Q: What are the two sequences?

A: The target is an HPr family phosphocarrier protein from unclassified Oscillospiraceae, possibly just one domain of it: MEMKIRLATVQDAAMFVTKMENIAGDADLKLGSRTVDAKSLIGVLQLGVGQETVLDIHSDQEGERMKDVLKAYIV

The starting binder is a nanobody, numbered sequentially along its chain: QVQLQESGGGLVQPGGSLRLSCAASGDFFSVSFVGWYRQAPGHQRELVAVKDNGPFVIYTESVKGRFTISRDNARKMVYLQMNSLKPEDTAVYYCNAVTVVRGRRAYDVSDYWGQGTQVTVSS

Here is the predicted structure of the unmutated complex.
């Protein structure tokens, strides 16, 4: 399941990673051709704070559950 | 637990330089990331630069090669050296500190902000 998100600050990125650490399975954050592990704070920060990115949660069940949890970041 | 105060803003001509300072008080040693953000009238606050206690550093694309963030833990200071200033750099600049602490289940994350310092690059 894919959704568009924007993490405006380092705090947003850190809180996002904390939430991602609690899902079952893999999740990726994508910007253009770049992909990072959505569970890696350093990876998420290097990708681009302030950029509109695509979050890919590999489990559709986990992705649906996370829509409300991630509502503040969805664009 | 951490208080931040910026200084060093002012009026400067295009092509000029400024150095912003951010004095921290409280438990600065536990701060994981320091950063500078800016906000121009009518715009959202945007990241300028972020640095950890080690080699990690990022800059927004528009300031790469012109701005340098640095951190002095002994003096509890964060700096932003701004060179080759442009009118587009005009904004209020905010110092930011983020503490990331491992809790029982997850990270406890706190952020702290200064009051801001105005930078104006006159055309």
């Amino acid at each position: 399941m894919e959704m568009k998100i924007r993490l405006a600050t380092v705090q947003d990125a850190a809180m996002f990673v904390t939430k991602m650490e609690n899902i079952a399975g893999d999740a990726d954050l994508k910007l253009g051709s770049r992909t990072v592990d959505a569970k890696s704070l350093i990876g998420v920060l290097q990708l681009g704070v302030g950029q509109e990115t695509v979050l890919d949660i590999h489990s559709d069940q986990e992705g649906e559950r996370m829509k409300d949890v991630l509502k503040a970041y969805i664009v | 637990q951490v208080q931040l105060q910026e200084s060093g803003g002012g009026l400067v001509q295009p092509g000029g330089s400024l150095r912003l300072s951010c004095a921290a008080s409280g438990d600065f040693f536990s701060v994981s990331f320091v950063g500078w953000y800016r906000q121009a009238p009518g715009h959202q606050r945007e990241l300028v630069a972020v640095k950890d206690n080690g080699p990690f550093v990022i800059y927004t694309e528009s300031v790469k090669g012109r701005f340098t963030i640095s951190r002095d833990n002994a003096r509890k200071m964060v700096y932003l050296q701004m060179n080759s200033l442009k009118p587009e750099d005009t904004a209020v600049y905010y110092c930011n500190a983020v503490t990331v602490v491992r809790g029982r289940r997850a990270y406890d994350v706190s952020d702290y902000w200064g009051q801001g310092t105005q930078v104006t690059v006159s055309s």

Every structure and outcome here is computed, not measured.

Q: Where does the nanobody sit?

A: Mostly against helices. Its Phe33, in CDR1, rests on the target's Val10, Leu41 and Leu45, and its Phe56, in CDR2, on Ile42, Leu45 and Gln46. CDR3 runs from the target's Val10 toward Glu21, while the framework meets loop residues Arg6, Thr9 and Val49. Each mutant is made from the incumbent, the best design so far, and compared with it.

Q: Is the Phe29→Ser mutant a weaker or stronger partner for the target?

A: Apparently neither, by prediction. Neither side chain at this CDR1 position keeps contact with the target, so the ring seems dispensable. The starting design stays.

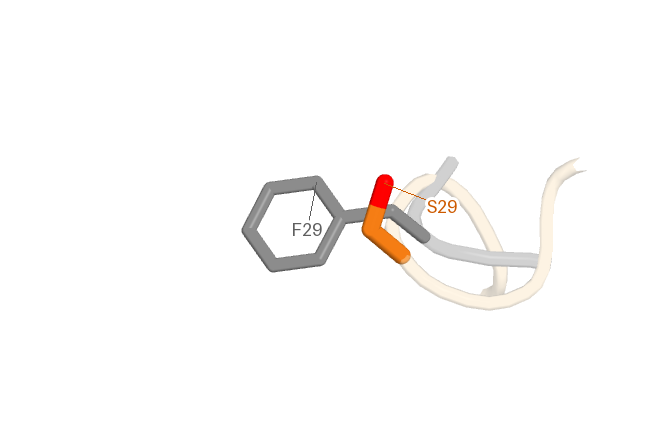
Phe29→Ser, with the old side chain gray and the new one orange; target residues, blue in these close-ups, are too distant to appear. The close-ups each come from a single predicted structure, whose polar contacts are dashed; some don't hold up in repeat predictions, and the text doesn't count them.

Q: Does Pro55→Val + Asp108→Glu weaken binding?

A: No, predicted binding is about unchanged, and neither is kept. These positions, in CDR2 and CDR3, have no lasting target contact before or after.

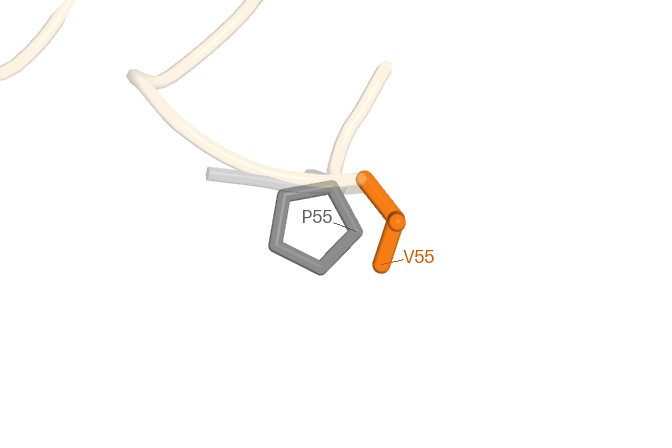
Pro55→Val, with no target residue close enough to draw.

Q: Would the binder do better or worse after Phe33→Leu + Asp111→Gln?

A: Far worse, the prediction says, and the mutant cannot be placed reliably. Originally, Phe33 covers the target's Val10, Leu41 and Leu45, and CDR3's Asp111 lies against Gln11. Leucine may underfill that hydrophobic patch, but either substitution could be responsible.

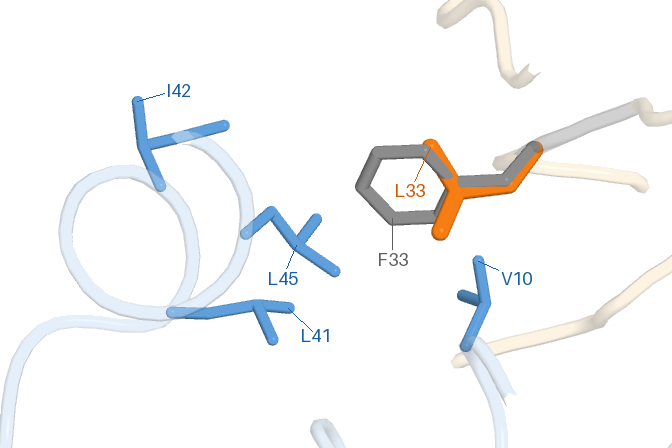
Phe33→Leu laid onto the earlier pose, beside target Val10, Leu41, Ile42 and Leu45.

Q: Is Arg105→Lys + Ala106→Ser weaker or stronger?

A: Neither, as modelled, so the incumbent stands. These CDR3 positions only graze the target's Asn22 and Thr18, respectively, and their similar replacements do likewise.

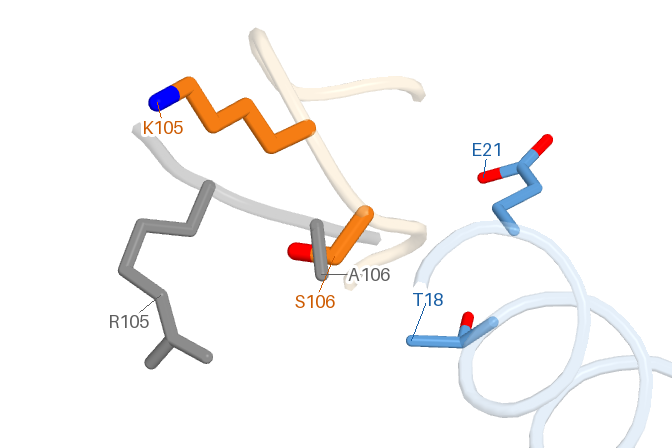
Arg105→Lys + Ala106→Ser near target Thr18 and Glu21.

Q: Does Val100→Leu + Ala106→Gly make it a weaker binder?

A: No, a stronger one by prediction, and it becomes the incumbent. In CDR3, Val100 only brushes the target's Ala14, while Leu100 also brushes Leu41. Gly106 adds a light touch on Glu21 to that on Thr18. The binder's Tyr107 gains packing on Leu41, though its Val109 loses Ala14. A longer side chain and a more flexible backbone may help the loop settle, but their effects cannot be separated.

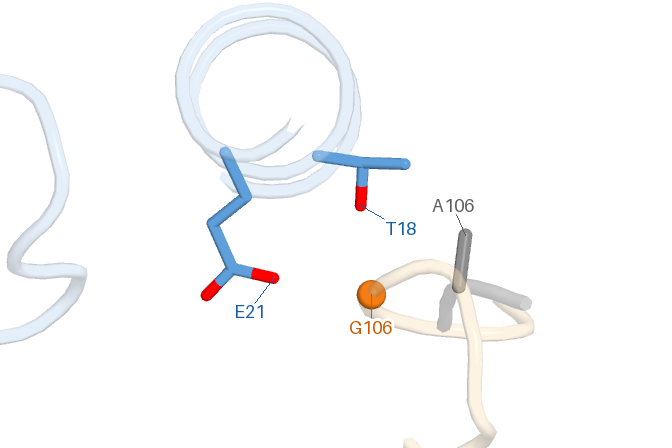
Ala106→Gly near target Thr18 and Glu21.

Q: Better or worse after Gly103→Arg?

A: Better, in the prediction, and it is carried forward. Neither residue at this CDR3 position holds a target contact, so the cause is unclear. Elsewhere, the binder's Val109 regains Ala14 and its Gln44 recovers a hydrogen bond to Arg6.

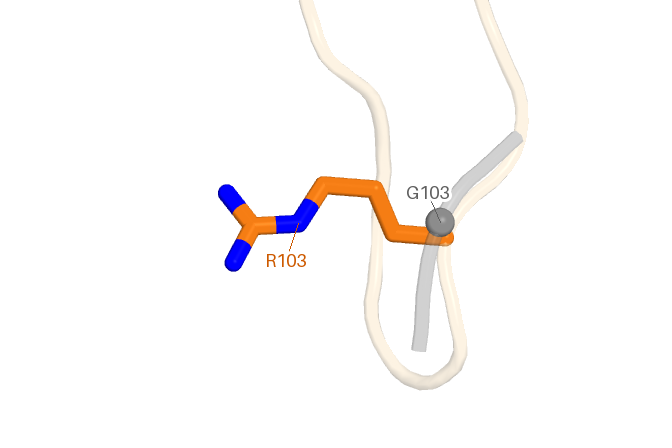
Gly103→Arg, with no target residue close enough to draw.

Q: Is Arg102→Tyr + Val109→Thr a weaker or stronger partner?

A: Weaker, the modelling suggests, so it is dropped. Arg102's salt bridge to the target's Glu21 gives way to a hydrogen bond and packing. Thr109 hydrogen-bonds to Gln11, whereas valine packs against Gln11 and Ala14. The binder's Gly106 also loses its backbone hydrogen bond to Glu21. Despite new contacts elsewhere, the lost charge pairing or nonpolar packing probably matters.

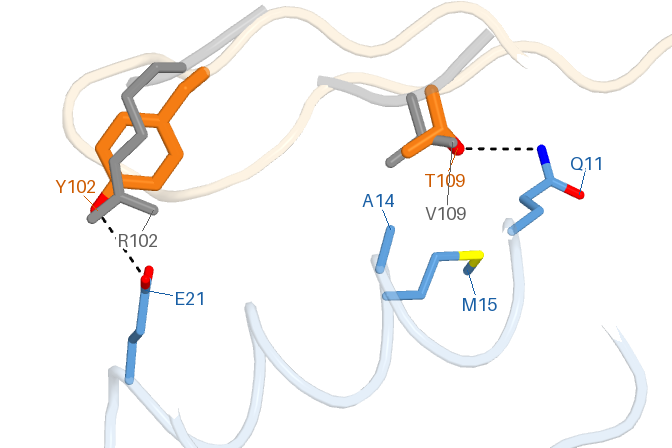
Arg102→Tyr + Val109→Thr with target Gln11, Ala14, Met15 and Glu21.

Q: Does Phe56→Leu + Tyr107→Asn weaken binding?

A: Yes, it is predicted weaker and is set aside. Leu56 keeps the target's Ile42 and Gln46 but misses Leu45. Tyr107 packs on Leu41 and hydrogen-bonds through its backbone to Thr18, whereas the small, polar asparagine merely skims Thr18 and Glu21. Gly106's bond to Glu21 goes too. This mutant alone cannot apportion the loss.

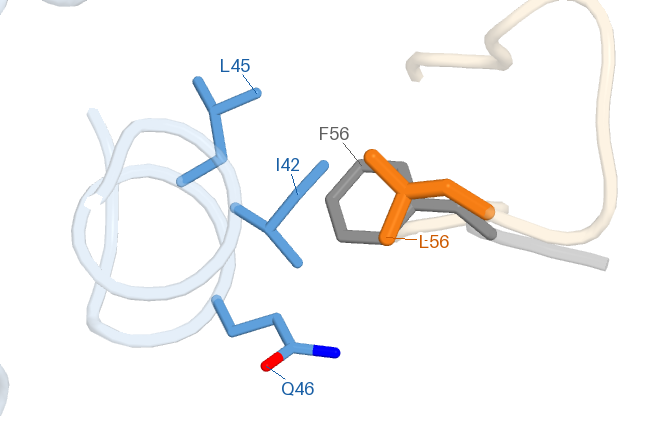
Phe56→Leu beside target Ile42, Leu45 and Gln46.

Q: Would it bind better or worse after Ser110→Tyr?

A: Neither; binding is expected to be similar. Even the large tyrosine finds no stable target contact from this CDR3 position, and serine stays.

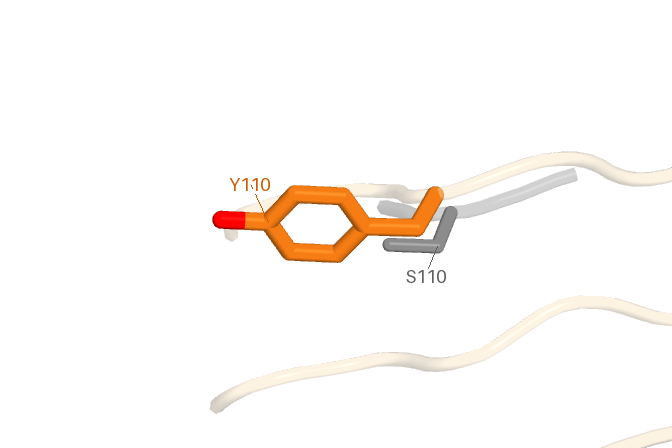
Ser110→Tyr, with no target residue close enough to draw.

Q: Is Pro55→Val alone weaker or stronger?

A: Apparently neither, as computed. Valine, like proline, stays clear of the target, and the incumbent is unchanged.

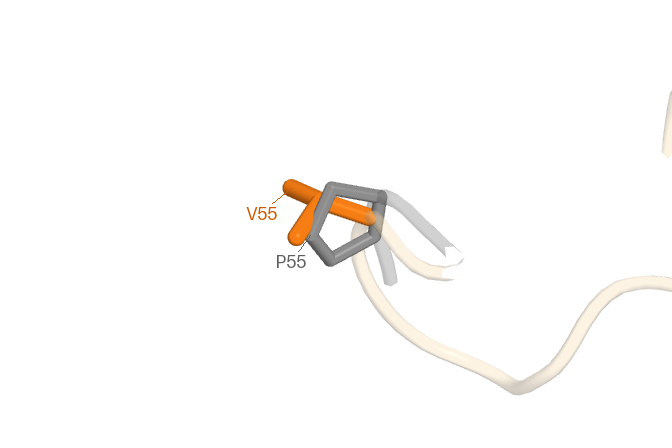
Pro55→Val, with no target residue near enough to show.

Q: Does Pro55→Val + Asp111→Ala make it a weaker binder?

A: No, it is predicted stronger, and both substitutions enter the incumbent. Val55 still touches nothing and is neutral alone, which points to Ala111. Like aspartate, alanine lies against the target's Gln11, but now the binder's Val98 also packs on Gln11, and its Leu100 on Ala14. Removing a charged group that is costly to bury may let CDR3 sit closer.

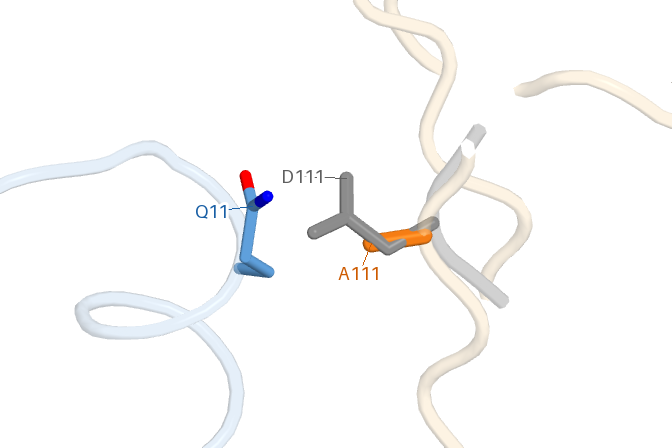
Asp111→Ala beside target Gln11.

Q: Better or worse after Asp108→Glu + Ala111→Asp?

A: Worse, by prediction, so alanine stays. Position 108 remains out of contact. Asp111 still meets the target's Gln11, but the packing just gained by Val98 and Leu100 disappears. That reversal supports a small, uncharged residue at 111.

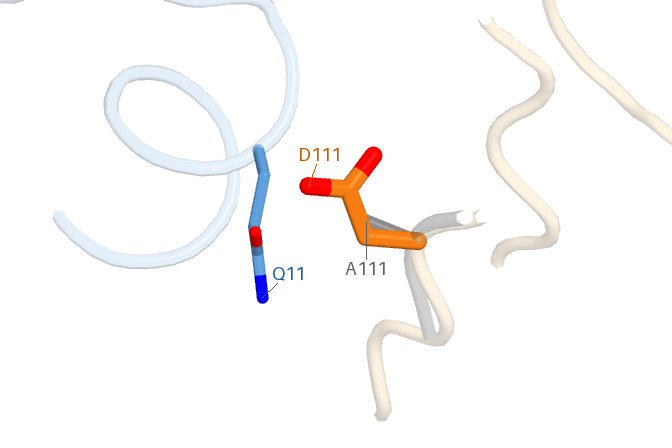
Ala111→Asp beside target Gln11.

Q: Is Tyr107→Leu a weaker or stronger partner?

A: Weaker, as modelled, and it is not kept. The backbone hydrogen bond to the target's Thr18 survives, but leucine does not reach Leu41. The binder's Val98, Leu100 and Arg105 also lose packing on Gln11, Ala14 and Asn22, respectively. Hydrophobicity alone seems insufficient; the ring may brace the whole loop.

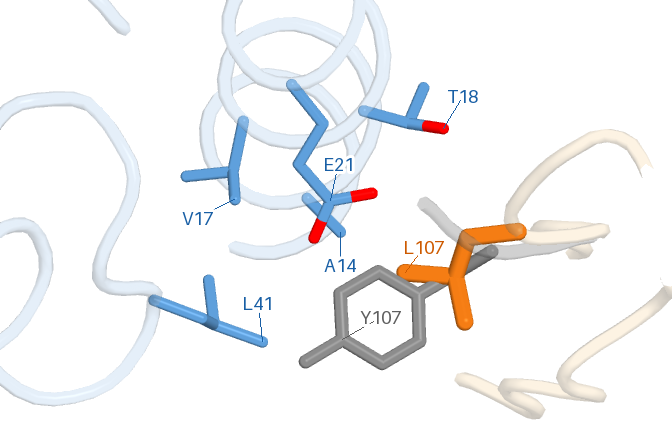
Tyr107→Leu among target Ala14, Val17, Thr18, Glu21 and Leu41.

Q: Does Phe56→Leu alone weaken binding?

A: No, computed binding is about the same, and phenylalanine stays. Leucine keeps the target's Gln46 but gives up Ile42 and Leu45, while the binder's Ile58 gains Gln46, perhaps compensating. This suggests Tyr107→Asn is the costly half of the earlier pair.

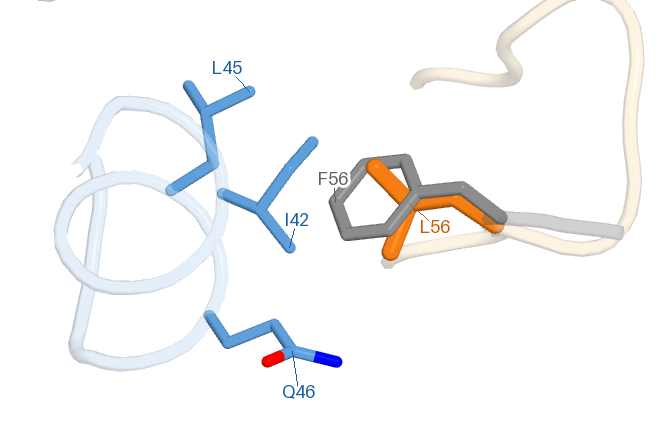
Phe56→Leu near target Ile42, Leu45 and Gln46.

Q: Would it bind better or worse after Phe56→Asp + Asn96→Leu?

A: Much worse, the prediction indicates, with no dependable pose, so it is discarded. Aspartate would put a charge against the target's hydrophobic Ile42 and Leu45, a plausible penalty. But Asn96, which only grazes Gln11 from the base of CDR3, changes too, so the cause is unsettled.

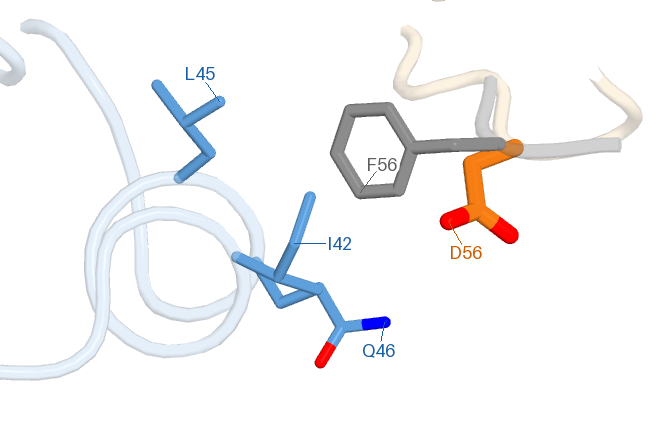
Phe56→Asp laid onto the earlier pose, beside target Ile42, Leu45 and Gln46.

Q: Is Leu100→Ile weaker or stronger?

A: Weaker in the prediction, so leucine stays. Isoleucine packs on the target's Leu41 instead of Ala14. The two side chains are equal in size, so shape is the likely issue: isoleucine, like the original valine, branches next to the backbone.

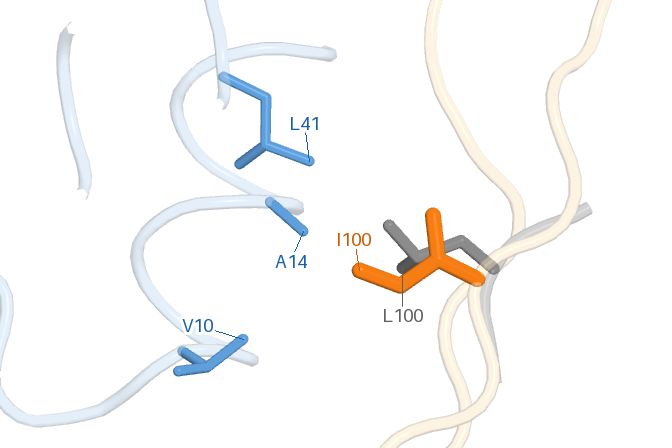
Leu100→Ile among target Val10, Ala14 and Leu41.

Q: Does Phe33→Leu + Ala111→Phe make it a weaker binder?

A: Yes, far weaker by prediction, and it is dropped. The pose shifts: Leu33 keeps the target's Val10 but loses Leu41 and Leu45, while Phe111 leaves Gln11 for Ile42, Leu45 and Gln46. The binder's Val98 loses Val10 and Gln11, and its Leu100 loses Ala14. A shrunken anchor or crowding at 111 could explain this. Both Leu33 mutants also alter 111, so neither isolates the ring's role.

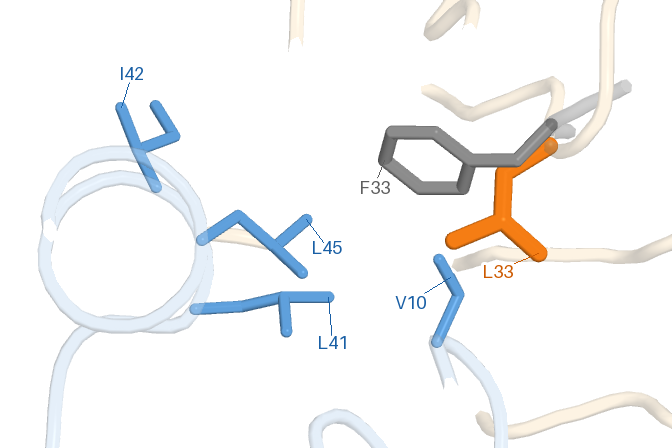
Phe33→Leu beside target Val10, Leu41, Ile42 and Leu45.

Q: Better or worse after Leu100→Arg + Val109→Ile?

A: Worse, as computed, and the incumbent stands. Ile109 keeps valine's contacts with the target's Gln11, Ala14 and Met15, while Arg100 trades Ala14 for Leu41. The binder's Arg102 and Gly106 lose their bonds to Glu21, and its Arg105 leaves Asn22. A long, charged residue in a nonpolar spot may displace the loop, though isoleucine could contribute.

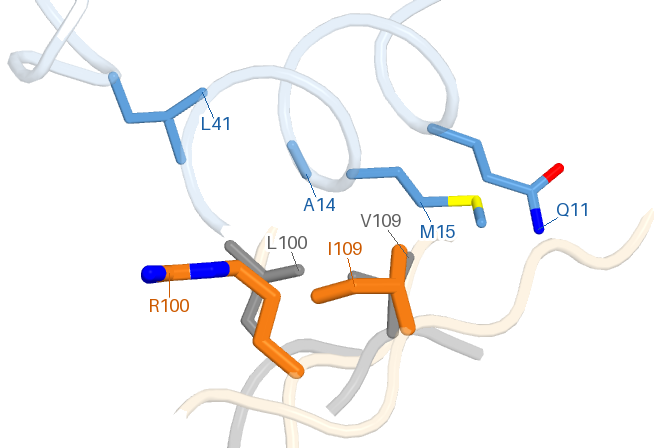
Leu100→Arg + Val109→Ile with target Gln11, Ala14, Met15 and Leu41.

Q: Is Tyr107→Phe a weaker or stronger partner?

A: Apparently neither, by prediction, and tyrosine stays. Phenylalanine preserves both the packing on the target's Leu41 and the backbone hydrogen bond to Thr18. Given leucine's result, the ring seems to matter and the hydroxyl does not.

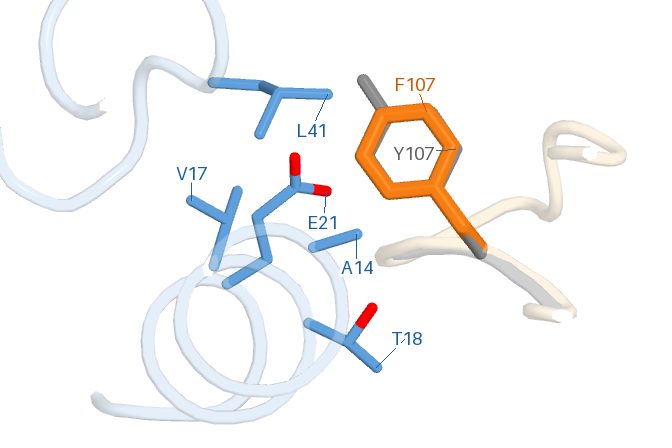
Tyr107→Phe among target Ala14, Val17, Thr18, Glu21 and Leu41.

Q: Which design is best overall?

A: The one carrying Pro55→Val + Val100→Leu + Gly103→Arg + Ala106→Gly + Asp111→Ala. It has a confidently modelled interface and is predicted to bind far better than the start: QVQLQESGGGLVQPGGSLRLSCAASGDFFSVSFVGWYRQAPGHQRELVAVKDNGVFVIYTESVKGRFTISRDNARKMVYLQMNSLKPEDTAVYYCNAVTLVRRRRGYDVSAYWGQGTQVTVSS

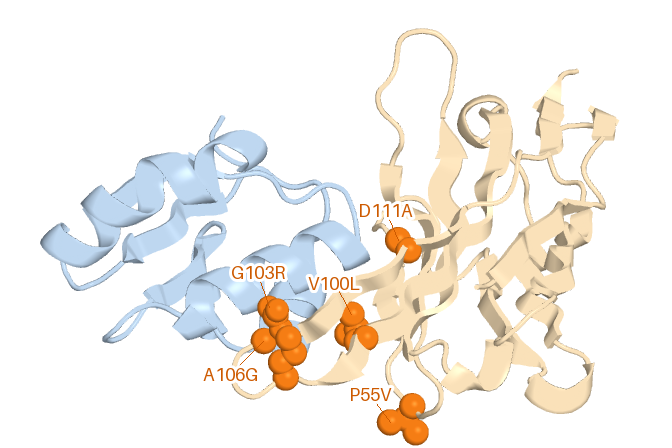
The final complex, with the target pale blue, the binder pale orange and side chains that differ from the start as orange spheres.

Q: What does this target want from a binder?

A: The predictions favor hydrophobic cover for its Val10, Leu41, Ile42 and Leu45: phenylalanine at binder position 33, phenylalanine or leucine at 56, and an aromatic ring at 107. Along the helix bearing Gln11 and Ala14, they favor leucine at 100, valine at 109 and a small, uncharged residue at 111. The target's Glu21 pairs with the binder's Arg102 and Gly106 backbone, and Arg103 helps without steady contact. The framework's Tyr37, Gln44, Leu47 and Trp113 hold the target's loops but are untested, while positions 29, 55, 108 and 110 appear tolerant.

The predictions argue against isoleucine at 100 and leucine at 107. On evidence from paired substitutions, they also discourage shrinking Phe33, placing charge at 56, 100 or 111, adding bulk at 111, and giving up the salt bridge to Glu21.